# Fitting a minibinder to the surface of MsrA

Let's begin with the surface our binder covers. The target is peptide methionine sulfoxide reductase MsrA, an enzyme that repairs oxidized methionine. The patch that concerns us is built mostly from helices and loops, with aromatic rings and prolines lying among charged side chains.

Here is the target's sequence: MKKIIPLILAALMLPSALYAKEKKAVFAAGCFWCMEEIYEKLPGVSNVVSGYTGGDEKNPTYEQVSAGQTGHAEAVEITYDDEKIDLKTLLKYFWDSHDATNARGVAPDFGRHYRSELYYANAADQWTMEQSKIAHAKELGKKVATQIVPLKKFWKAEEYHQDYAKKNPNDPYIRNVSVPRANKALGK

Against this patch we set a minibinder of 91 residues, which meets it with strands and loops.

Here is the starting design: MAEKKKIKFAINVEQTKPNEFALNIKRVNGGPPRPLSIIINLETGEVKIVFHPDGKLTEEEKKAILEEYKARYGEEYPELYELLAKALEKL

This is the structural model for those sequences.
């Protein structure tokens, strides 16, 4: 007559544990091929998606964004295990990946669609991003141009952009721009 | 002649200083983007290649870049067009 209580407890715990381990962060810092290469190499990062966000236009294309026809920036969506790597550590690599003092892009790529920008999904992430920006500005002794804004919708970029550095190691942009940026950010 | 691809570029032109423009040029169809980034100063006529695609640009690519510039900007920046065209001759 006493066989139902243990089953109810097991059902209540399972969904919460699965969601607590997987988190997402969305960062923009110039060419998303470069940013993808950095973050896909970090222990605790399980997936990196190149895409567009920060504008209001729906279904943006690479052509539209590259031409500056939208308010979107090139960005990456990072899926990570909060028990292995935290947002503060992801932000360290963000700051090490580019010159965040330039409001017009990340060299050699210019335009508002190459801007430095952080996107928060909740108040705790917003606070962490803001403290990280304050600390980085203090370390540099300069204004940091990076904007911290709410995440609206992340639009996955066209499939040929995904894993571009892996697929195209001999591309001159990958060899001369992306790899040096990634090596600097990763301390190599 | 089995492959008839229309080469398409995107051009973003941004004024970075009163007399300075950044041109970001990328192929947007039919293969790798082949990015080209140029800074042009209209006061001095200086052209700086910030990022250069591997190898020379083909005459078809140069034509496509110039056609896209005209389609996007018309004759709004005629001196900028002329400096771009001259720079492409050397690329």
């Amino acid at each position: 007559m006493k066989k139902i209580i243990p089953l109810i407890l097991a059902a209540l715990m399972l969904p919460s544990a699965l969601y607590a381990k997987e988190k997402k962060a969305v960062f923009a810092a110039g060419c998303f091929w470069c940013m993808e290469e950095i973050y896909e190499k970090l222990p605790g990062v399980s997936n990196v998606v190149s895409g567009y966000t920060g504008g209001d236009e729906k279904n943006p294309t690479y052509e539209q964004v590259s031409a500056g026809q939208t308010g979107h920036a090139e960005a990456v969506e990072i899926t990570y295990d909060d028990e292995k790597i935290d947002l503060k550590t992801l932000l360290k690599y963000f700051w090490d990946s580019h010159d965040a003092t330039n409001a017009r892009g990340v060299a050699p790529d210019f335009g508002r669609h190459y801007r430095s920008e952080l996107y928060y999904a909740n108040a705790a992430d917003q606070w962490t991003m803001e403290q990280s920006k304050i600390a980085h500005a203090k370390e540099l002794g300069k204004k940091v141009a990076t904007q911290i804004v709410p995440l609206k919708k992340f639009w996955k970029a066209e499939e040929y952009h995904q894993d571009y550095a892996k697929k195209n190691p001999n591309d001159p942009y990958i060899r001369n721009v992306s790899v040096p940026r990634a090596n600097k950010a990763l301390g190599k | 002649m089995a492959e008839k691809k229309k080469i398409k570029f995107a051009i973003n032109v941004e004024q970075t200083k009163p007399n300075e423009f950044a041109l970001n040029i990328k192929r947007v169809n039919g293969g790798p983007p082949r990015p080209l980034s140029i800074i042009i100063n209209l006061e001095t006529g200086e052209v700086k290649i910030v990022f250069h695609p591997d190898g020379k640009l083909t005459e078809e690519e140069k034509k496509a870049i110039l056609e896209e510039y005209k389609a996007r900007y018309g004759e709004e920046y005629p001196e900028l067009y002329e400096l771009l065209a001259k720079a492409l001759e050397k690329l």

All the structures and binding changes you will meet are computed predictions, not laboratory measurements. Each trial alters the best design so far, and I invite you to guess the outcomes as we go.

## Trial 1: V28Q

We start in a binder loop, where Val28 rests against the target's Tyr62 and Glu63. V28Q swaps this compact, nonpolar side chain for a longer, polar one.

The change is predicted to diminish binding, so valine stays. The binder can no longer be placed reliably, which leaves us no new contacts to read. Perhaps a flexible amide fits against the tyrosine ring less well than valine does.

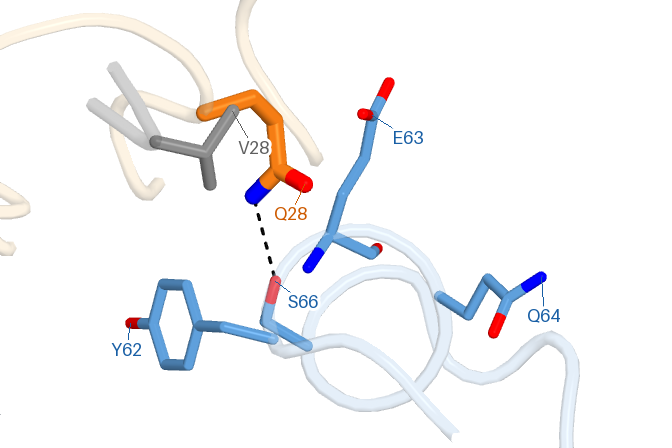
V28Q, with the old side chain in gray, the new one in orange, and the target's Tyr62, Glu63, Gln64 and Ser66 in blue. In every panel, a dashed line is a polar contact in that particular model; some don't hold up in repeat predictions, and the text doesn't count them.

## Trial 2: Q15P

Gln15, in the binder's first strand, uses its backbone to hydrogen-bond with the target's Arg104. Q15P puts in proline, whose ring restricts that backbone.

Predicted binding is essentially unchanged, and we keep glutamine. Pro15 preserves the hydrogen bond, plausibly because proline still has a carbonyl to offer. Nearby, the binder's Glu14 loses its hydrogen bond to the backbone of target Gly111, and the binder's Thr16 parts from Arg104, at no evident net cost.

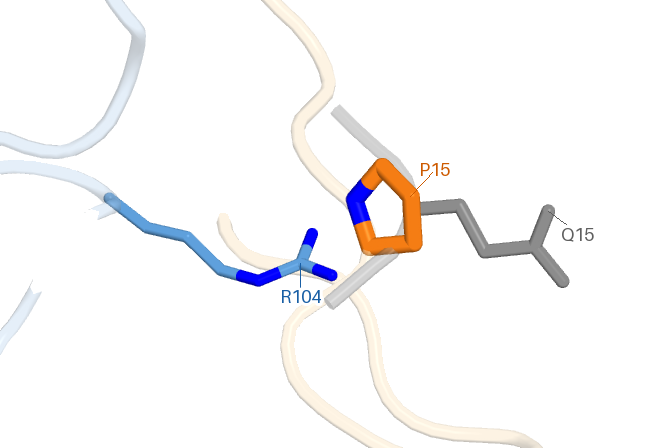
Q15P beside the target's Arg104.

## Trial 3: N24Y

Move over to the second strand. The binder's Asn24 lies against target Phe110 and hydrogen-bonds to its backbone, and N24Y offers that phenylalanine an aromatic neighbor.

Tyrosine is predicted to diminish binding, and we set it aside. No trustworthy arrangement of the complex emerges. A reasonable inference is that the ring is too bulky here and cannot reproduce the short amide's hydrogen bond.

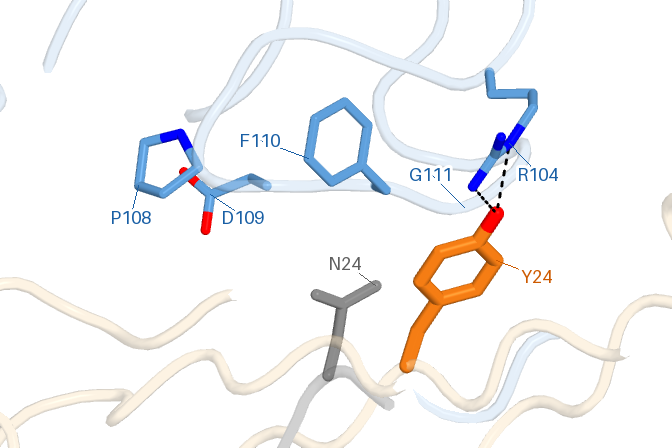
N24Y with the target's Arg104, Pro108, Asp109, Phe110 and Gly111.

## Trial 4: T16E

Back on the first strand, the binder's Thr16 touches target Arg104. T16E places a negative charge beside that positive one.

The prediction for binding hardly moves, so the change is not adopted. Glu16 does touch Arg104 and forms a salt bridge with it. Meanwhile the binder's Glu14 gives up its packing against that arginine and its hydrogen bond to target Gly111, leaning on the glycine instead. The gains and losses may simply cancel.

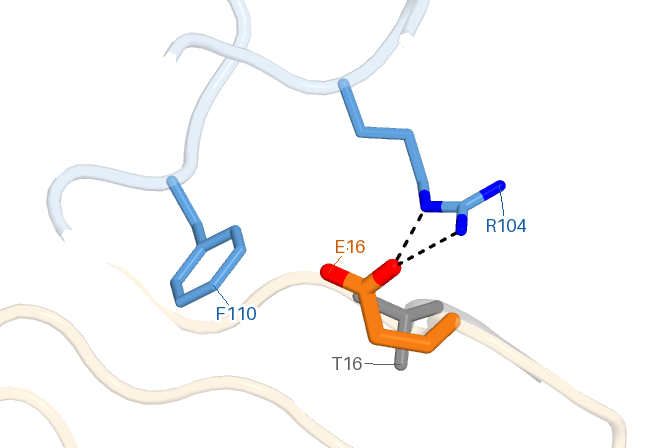
T16E near the target's Arg104 and Phe110.

## Trial 5: T16I

Stay with the binder's Thr16 and its contact with target Arg104. T16I keeps the branched shape but trades the hydroxyl for more hydrocarbon.

This is predicted to boost binding, and it becomes the best design so far. Ile16 still lies against Arg104, while the binder's Glu14 loses its hydrogen bond to target Gly111, so the contacts alone don't explain the gain. Isoleucine suits strands, and it may cover the arginine's carbon chain better than either threonine or glutamate.

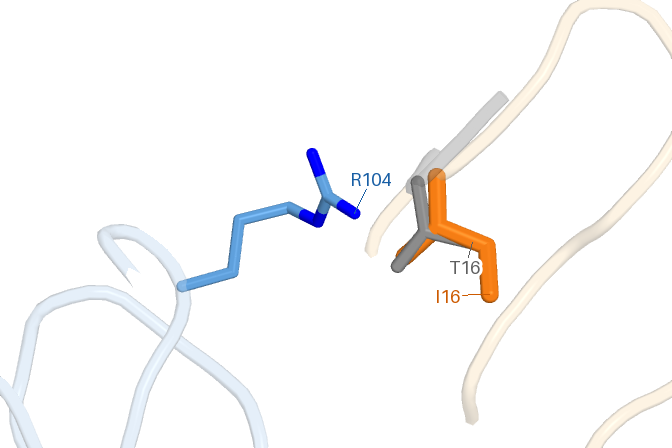
T16I next to the target's Arg104.

## Trial 6: K26Y

Lys26 reaches from the binder's second strand to hydrogen-bond with target Tyr114. K26Y substitutes a ring whose hydroxyl can also form hydrogen bonds.

The swap is predicted to diminish binding sharply, and lysine remains. The binder's position becomes too uncertain to assign contacts. With the target's acidic Glu74 and Asp109 nearby, this site probably favors a slender, positive side chain over a broad, neutral one.

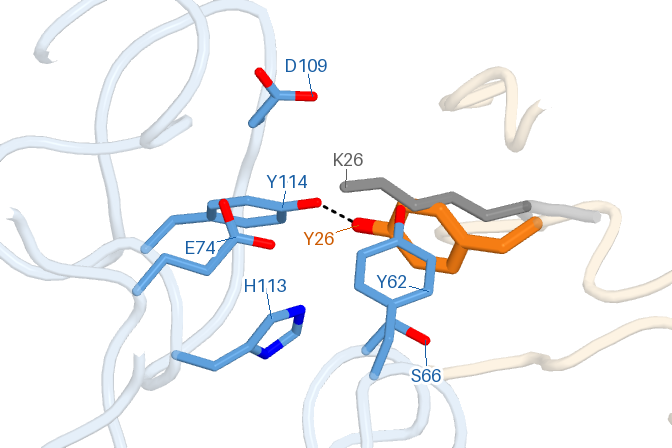
K26Y among the target's Tyr62, Ser66, Glu74, Asp109, His113 and Tyr114.

## Trial 7: V28A

We return to the binder's Val28, which sits against target Tyr62 and Glu63. V28A keeps it nonpolar but trims it to a methyl group.

Alanine is predicted to diminish binding, so we hold on to valine. Again there is no dependable placement to inspect. Since a longer polar residue and a smaller nonpolar one both fall short, valine seems to supply a useful amount of compact, nonpolar bulk.

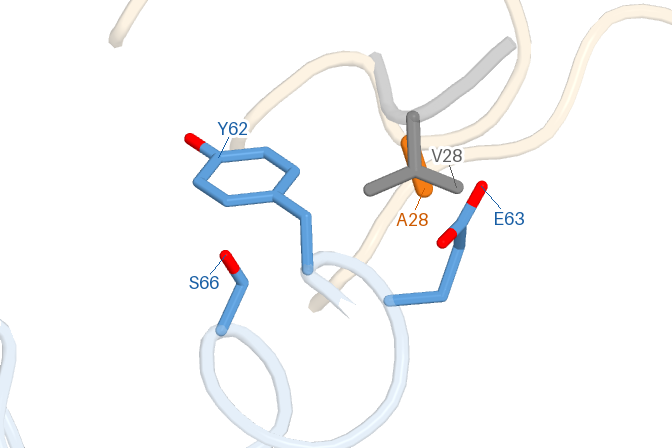
V28A with the target's Tyr62, Glu63 and Ser66.

## Trial 8: F51W

Now to the fourth strand, where the binder's Phe51 nestles among target Pro108, Tyr173 and Val177. F51W enlarges the ring system.

Binding is predicted to stay about level, and tryptophan is not carried forward. Trp51 keeps those partners and also reaches target Asn176. Apparently, covering more surface is not enough to help here.

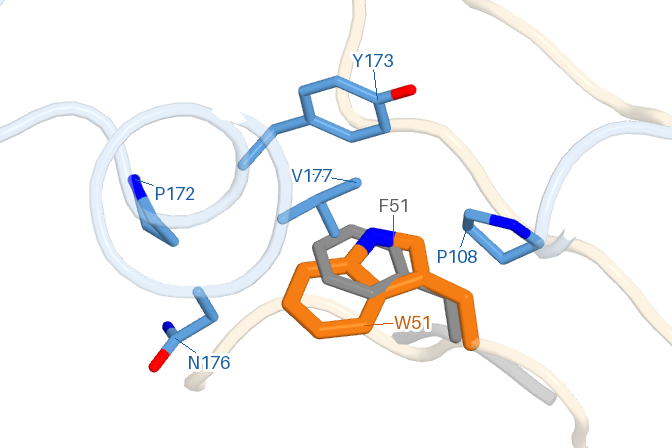
F51W amid the target's Pro108, Pro172, Tyr173, Asn176 and Val177.

## Trial 9: F51H

Take the same binder residue, Phe51, against target Pro108, Tyr173 and Val177. F51H makes the ring smaller and more polar.

Histidine is predicted to boost binding, and it joins T16I in the best design so far. His51 keeps the same partners, and the new contacts appear elsewhere: binder Ile16 meets target Phe110, as does binder Glu14, and binder Lys26 meets target Tyr62. A ring smaller than phenylalanine or tryptophan may let the whole sheet settle closer.

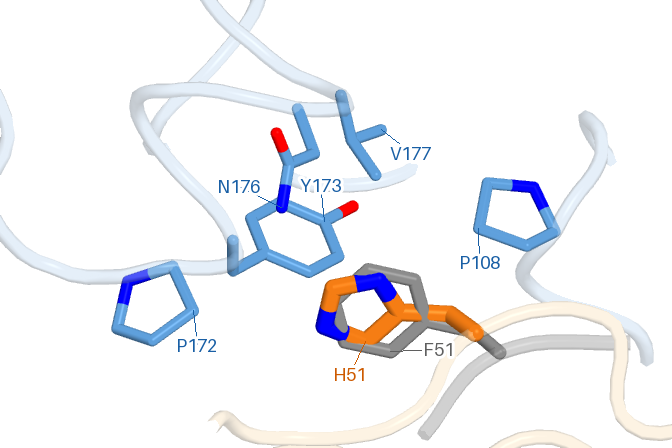
F51H with the target's Pro108, Pro172, Tyr173, Asn176 and Val177.

## Trial 10: I11Y

Ile11, in the binder's first strand, only grazes target Ala67. I11Y installs a large aromatic side chain.

This change is predicted to diminish binding greatly, and we discard it. We get no reliable picture of the complex, but remember that side chains alternate sides along a strand. The binder's Ala10 and Asn12 face the target, so Ile11 probably points toward the binder's own core, where tyrosine could disturb the fold.

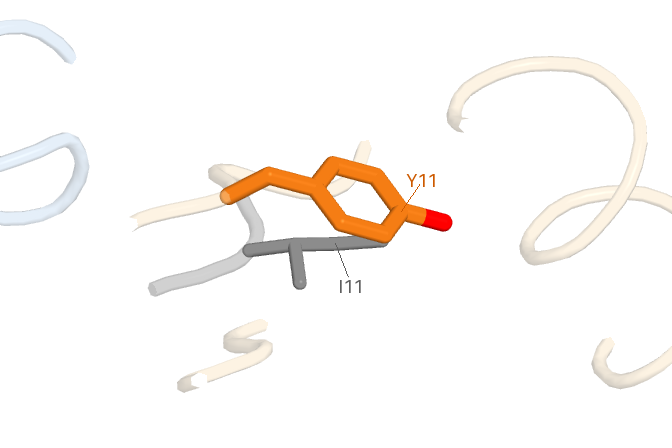
I11Y, with no target residue near enough to be drawn.

## Trial 11: G31N

In a binder loop, the backbone of Gly31 hydrogen-bonds to target Tyr160. G31N adds a small polar side chain where there was none.

The addition is predicted to diminish binding, so glycine stays. Asn31 makes no lasting contact with the target. Farther off, binder Glu14 loses its salt bridge to target Arg104, and binder Ser37 comes away from target Pro108. Glycine may permit a loop shape that helps seat the rest of the interface.

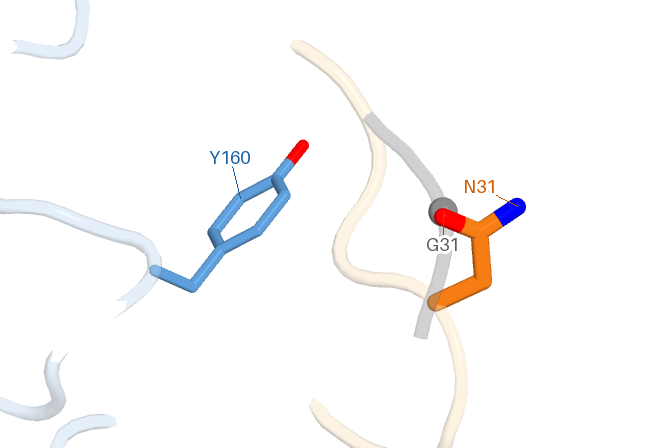
G31N beside the target's Tyr160.

## Trial 12: N12S

The binder's Asn12, on the first strand, touches target Ala67 and His113. N12S shortens the side chain while keeping it polar.

Serine is predicted to boost binding, and we carry it forward. Ser12 keeps the contact with Ala67 and loses the one with His113, which offers no direct explanation. Possibly asparagine is a little crowded in this space.

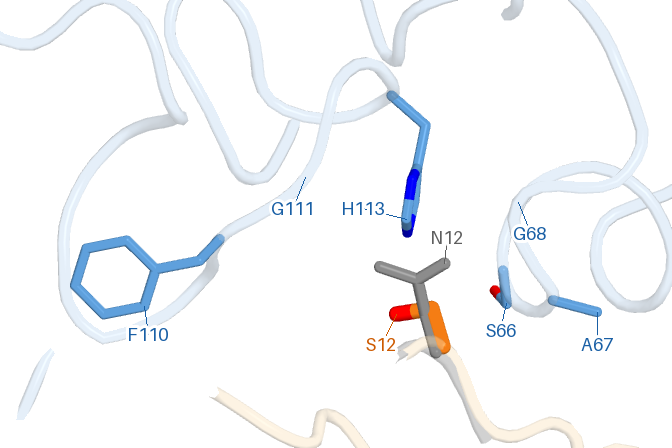
N12S near the target's Ser66, Ala67, Gly68, Phe110, Gly111 and His113.

## Trial 13: P35H

Pro35, in a binder loop, now lies against the rings of target Trp33 and Tyr173. P35H gives that position an aromatic ring of its own.

The substitution is predicted to diminish binding, and proline is retained. His35 touches the same rings, and binder Lys26 gains a salt bridge to target Asp109. However, the binder's Lys26 and Pro33 both stop packing against target Tyr62. Proline's rigidity probably helps hold those neighbors in place.

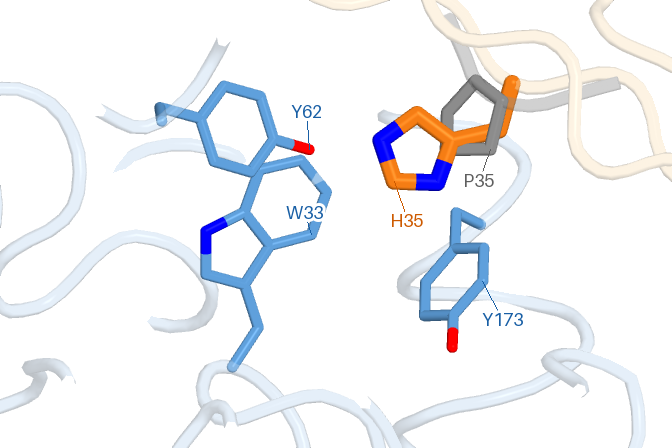
P35H with the target's Trp33, Tyr62 and Tyr173.

## Trial 14: D54E+Y73K

Here two changes in binder loops arrive together. Asp54 touches target Pro172 and forms a salt bridge with target Arg175, while binder Tyr73 just brushes target Ala67. D54E+Y73K lengthens the acid and replaces the ring with lysine.

Together they are predicted to boost binding, and both enter the best design so far. Glu54 stays on Pro172 without the salt bridge, Lys73 has no consistent target partner, and binder Arg72 leaves target Gln69. These losses don't account for the improvement, and we cannot credit either change alone.

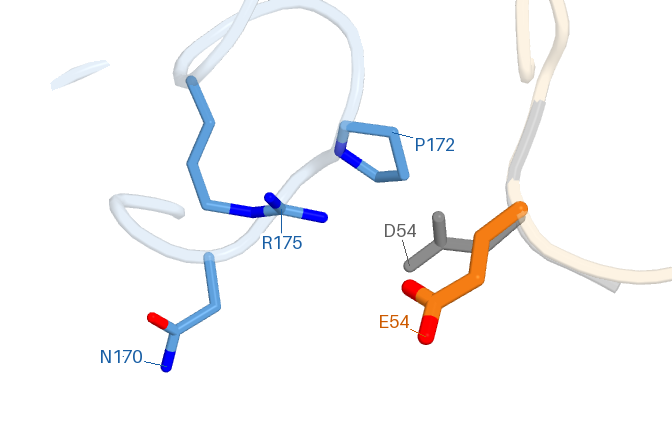
D54E near the target's Asn170, Pro172 and Arg175.

## Trial 15: E14Q

Glu14, on the binder's first strand, forms a salt bridge with target Arg104 and rests on target Phe110 and Gly111. E14Q keeps nearly the same shape and removes the charge.

Glutamine is predicted to diminish binding steeply, so glutamate stays. Gln14 still rests on Phe110 and Gly111, but the salt bridge is gone. With the packing preserved, the missing charge pair is the likely cause.

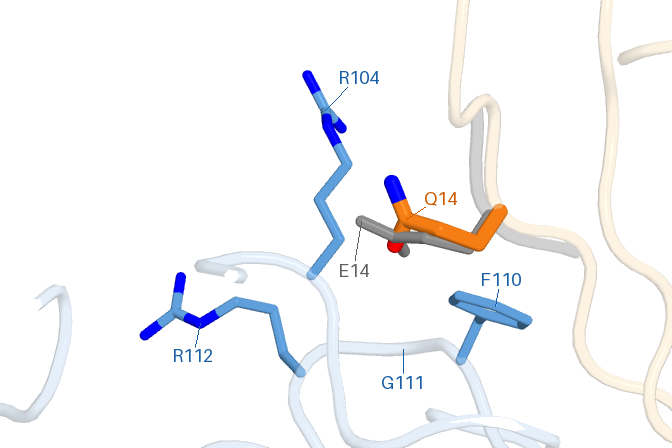
E14Q with the target's Arg104, Phe110, Gly111 and Arg112.

## The resulting design

The best design overall carries N12S+T16I+F51H+D54E+Y73K. This set is predicted to boost binding greatly over the start, and its interface is modelled with confidence.

Here is its sequence: MAEKKKIKFAISVEQIKPNEFALNIKRVNGGPPRPLSIIINLETGEVKIVHHPEGKLTEEEKKAILEEYKARKGEEYPELYELLAKALEKL

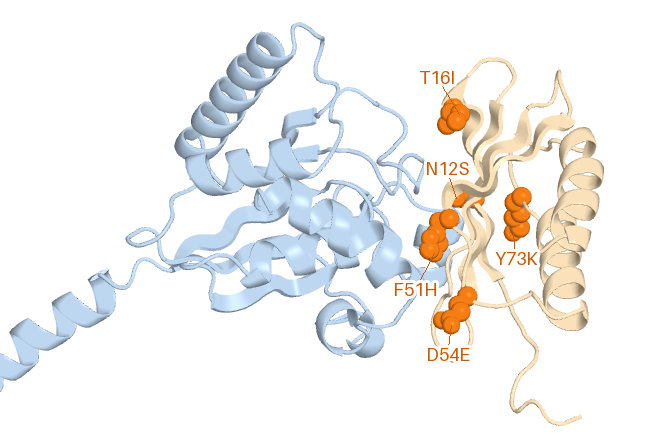
The whole final complex, with the target in pale blue, the binder in pale orange, and side chains that differ from the start as orange spheres.

## What MsrA wants from a binder

So what should you take away? Around the target's Arg104 and Phe110, the predictions favor a negative charge at binder position 14, a branched nonpolar residue at 16, and a short amide at 24 that reaches the target's backbone. At binder position 26 they favor lysine, which in the final model hydrogen-bonds to target Tyr62 and Tyr114 and pairs with target Glu74.

Elsewhere, they favor modest size. The binder's Ser12 sits on target Ala67, its Val28 on target Tyr62 and Glu63, and its His51 among target Pro108, Pro172, Tyr173 and Val177. They also favor keeping the binder's Gly31 and Pro35, probably for loop shape, while its Glu54 and Lys73 are supported only as a pair.

On the binder, the predictions argue against neutralizing position 14, putting tyrosine at 11, 24 or 26, and making 28 smaller or longer and polar. And be wary of chasing contacts for their own sake: neither an added salt bridge at 16 nor a larger ring at 51 improves predicted binding.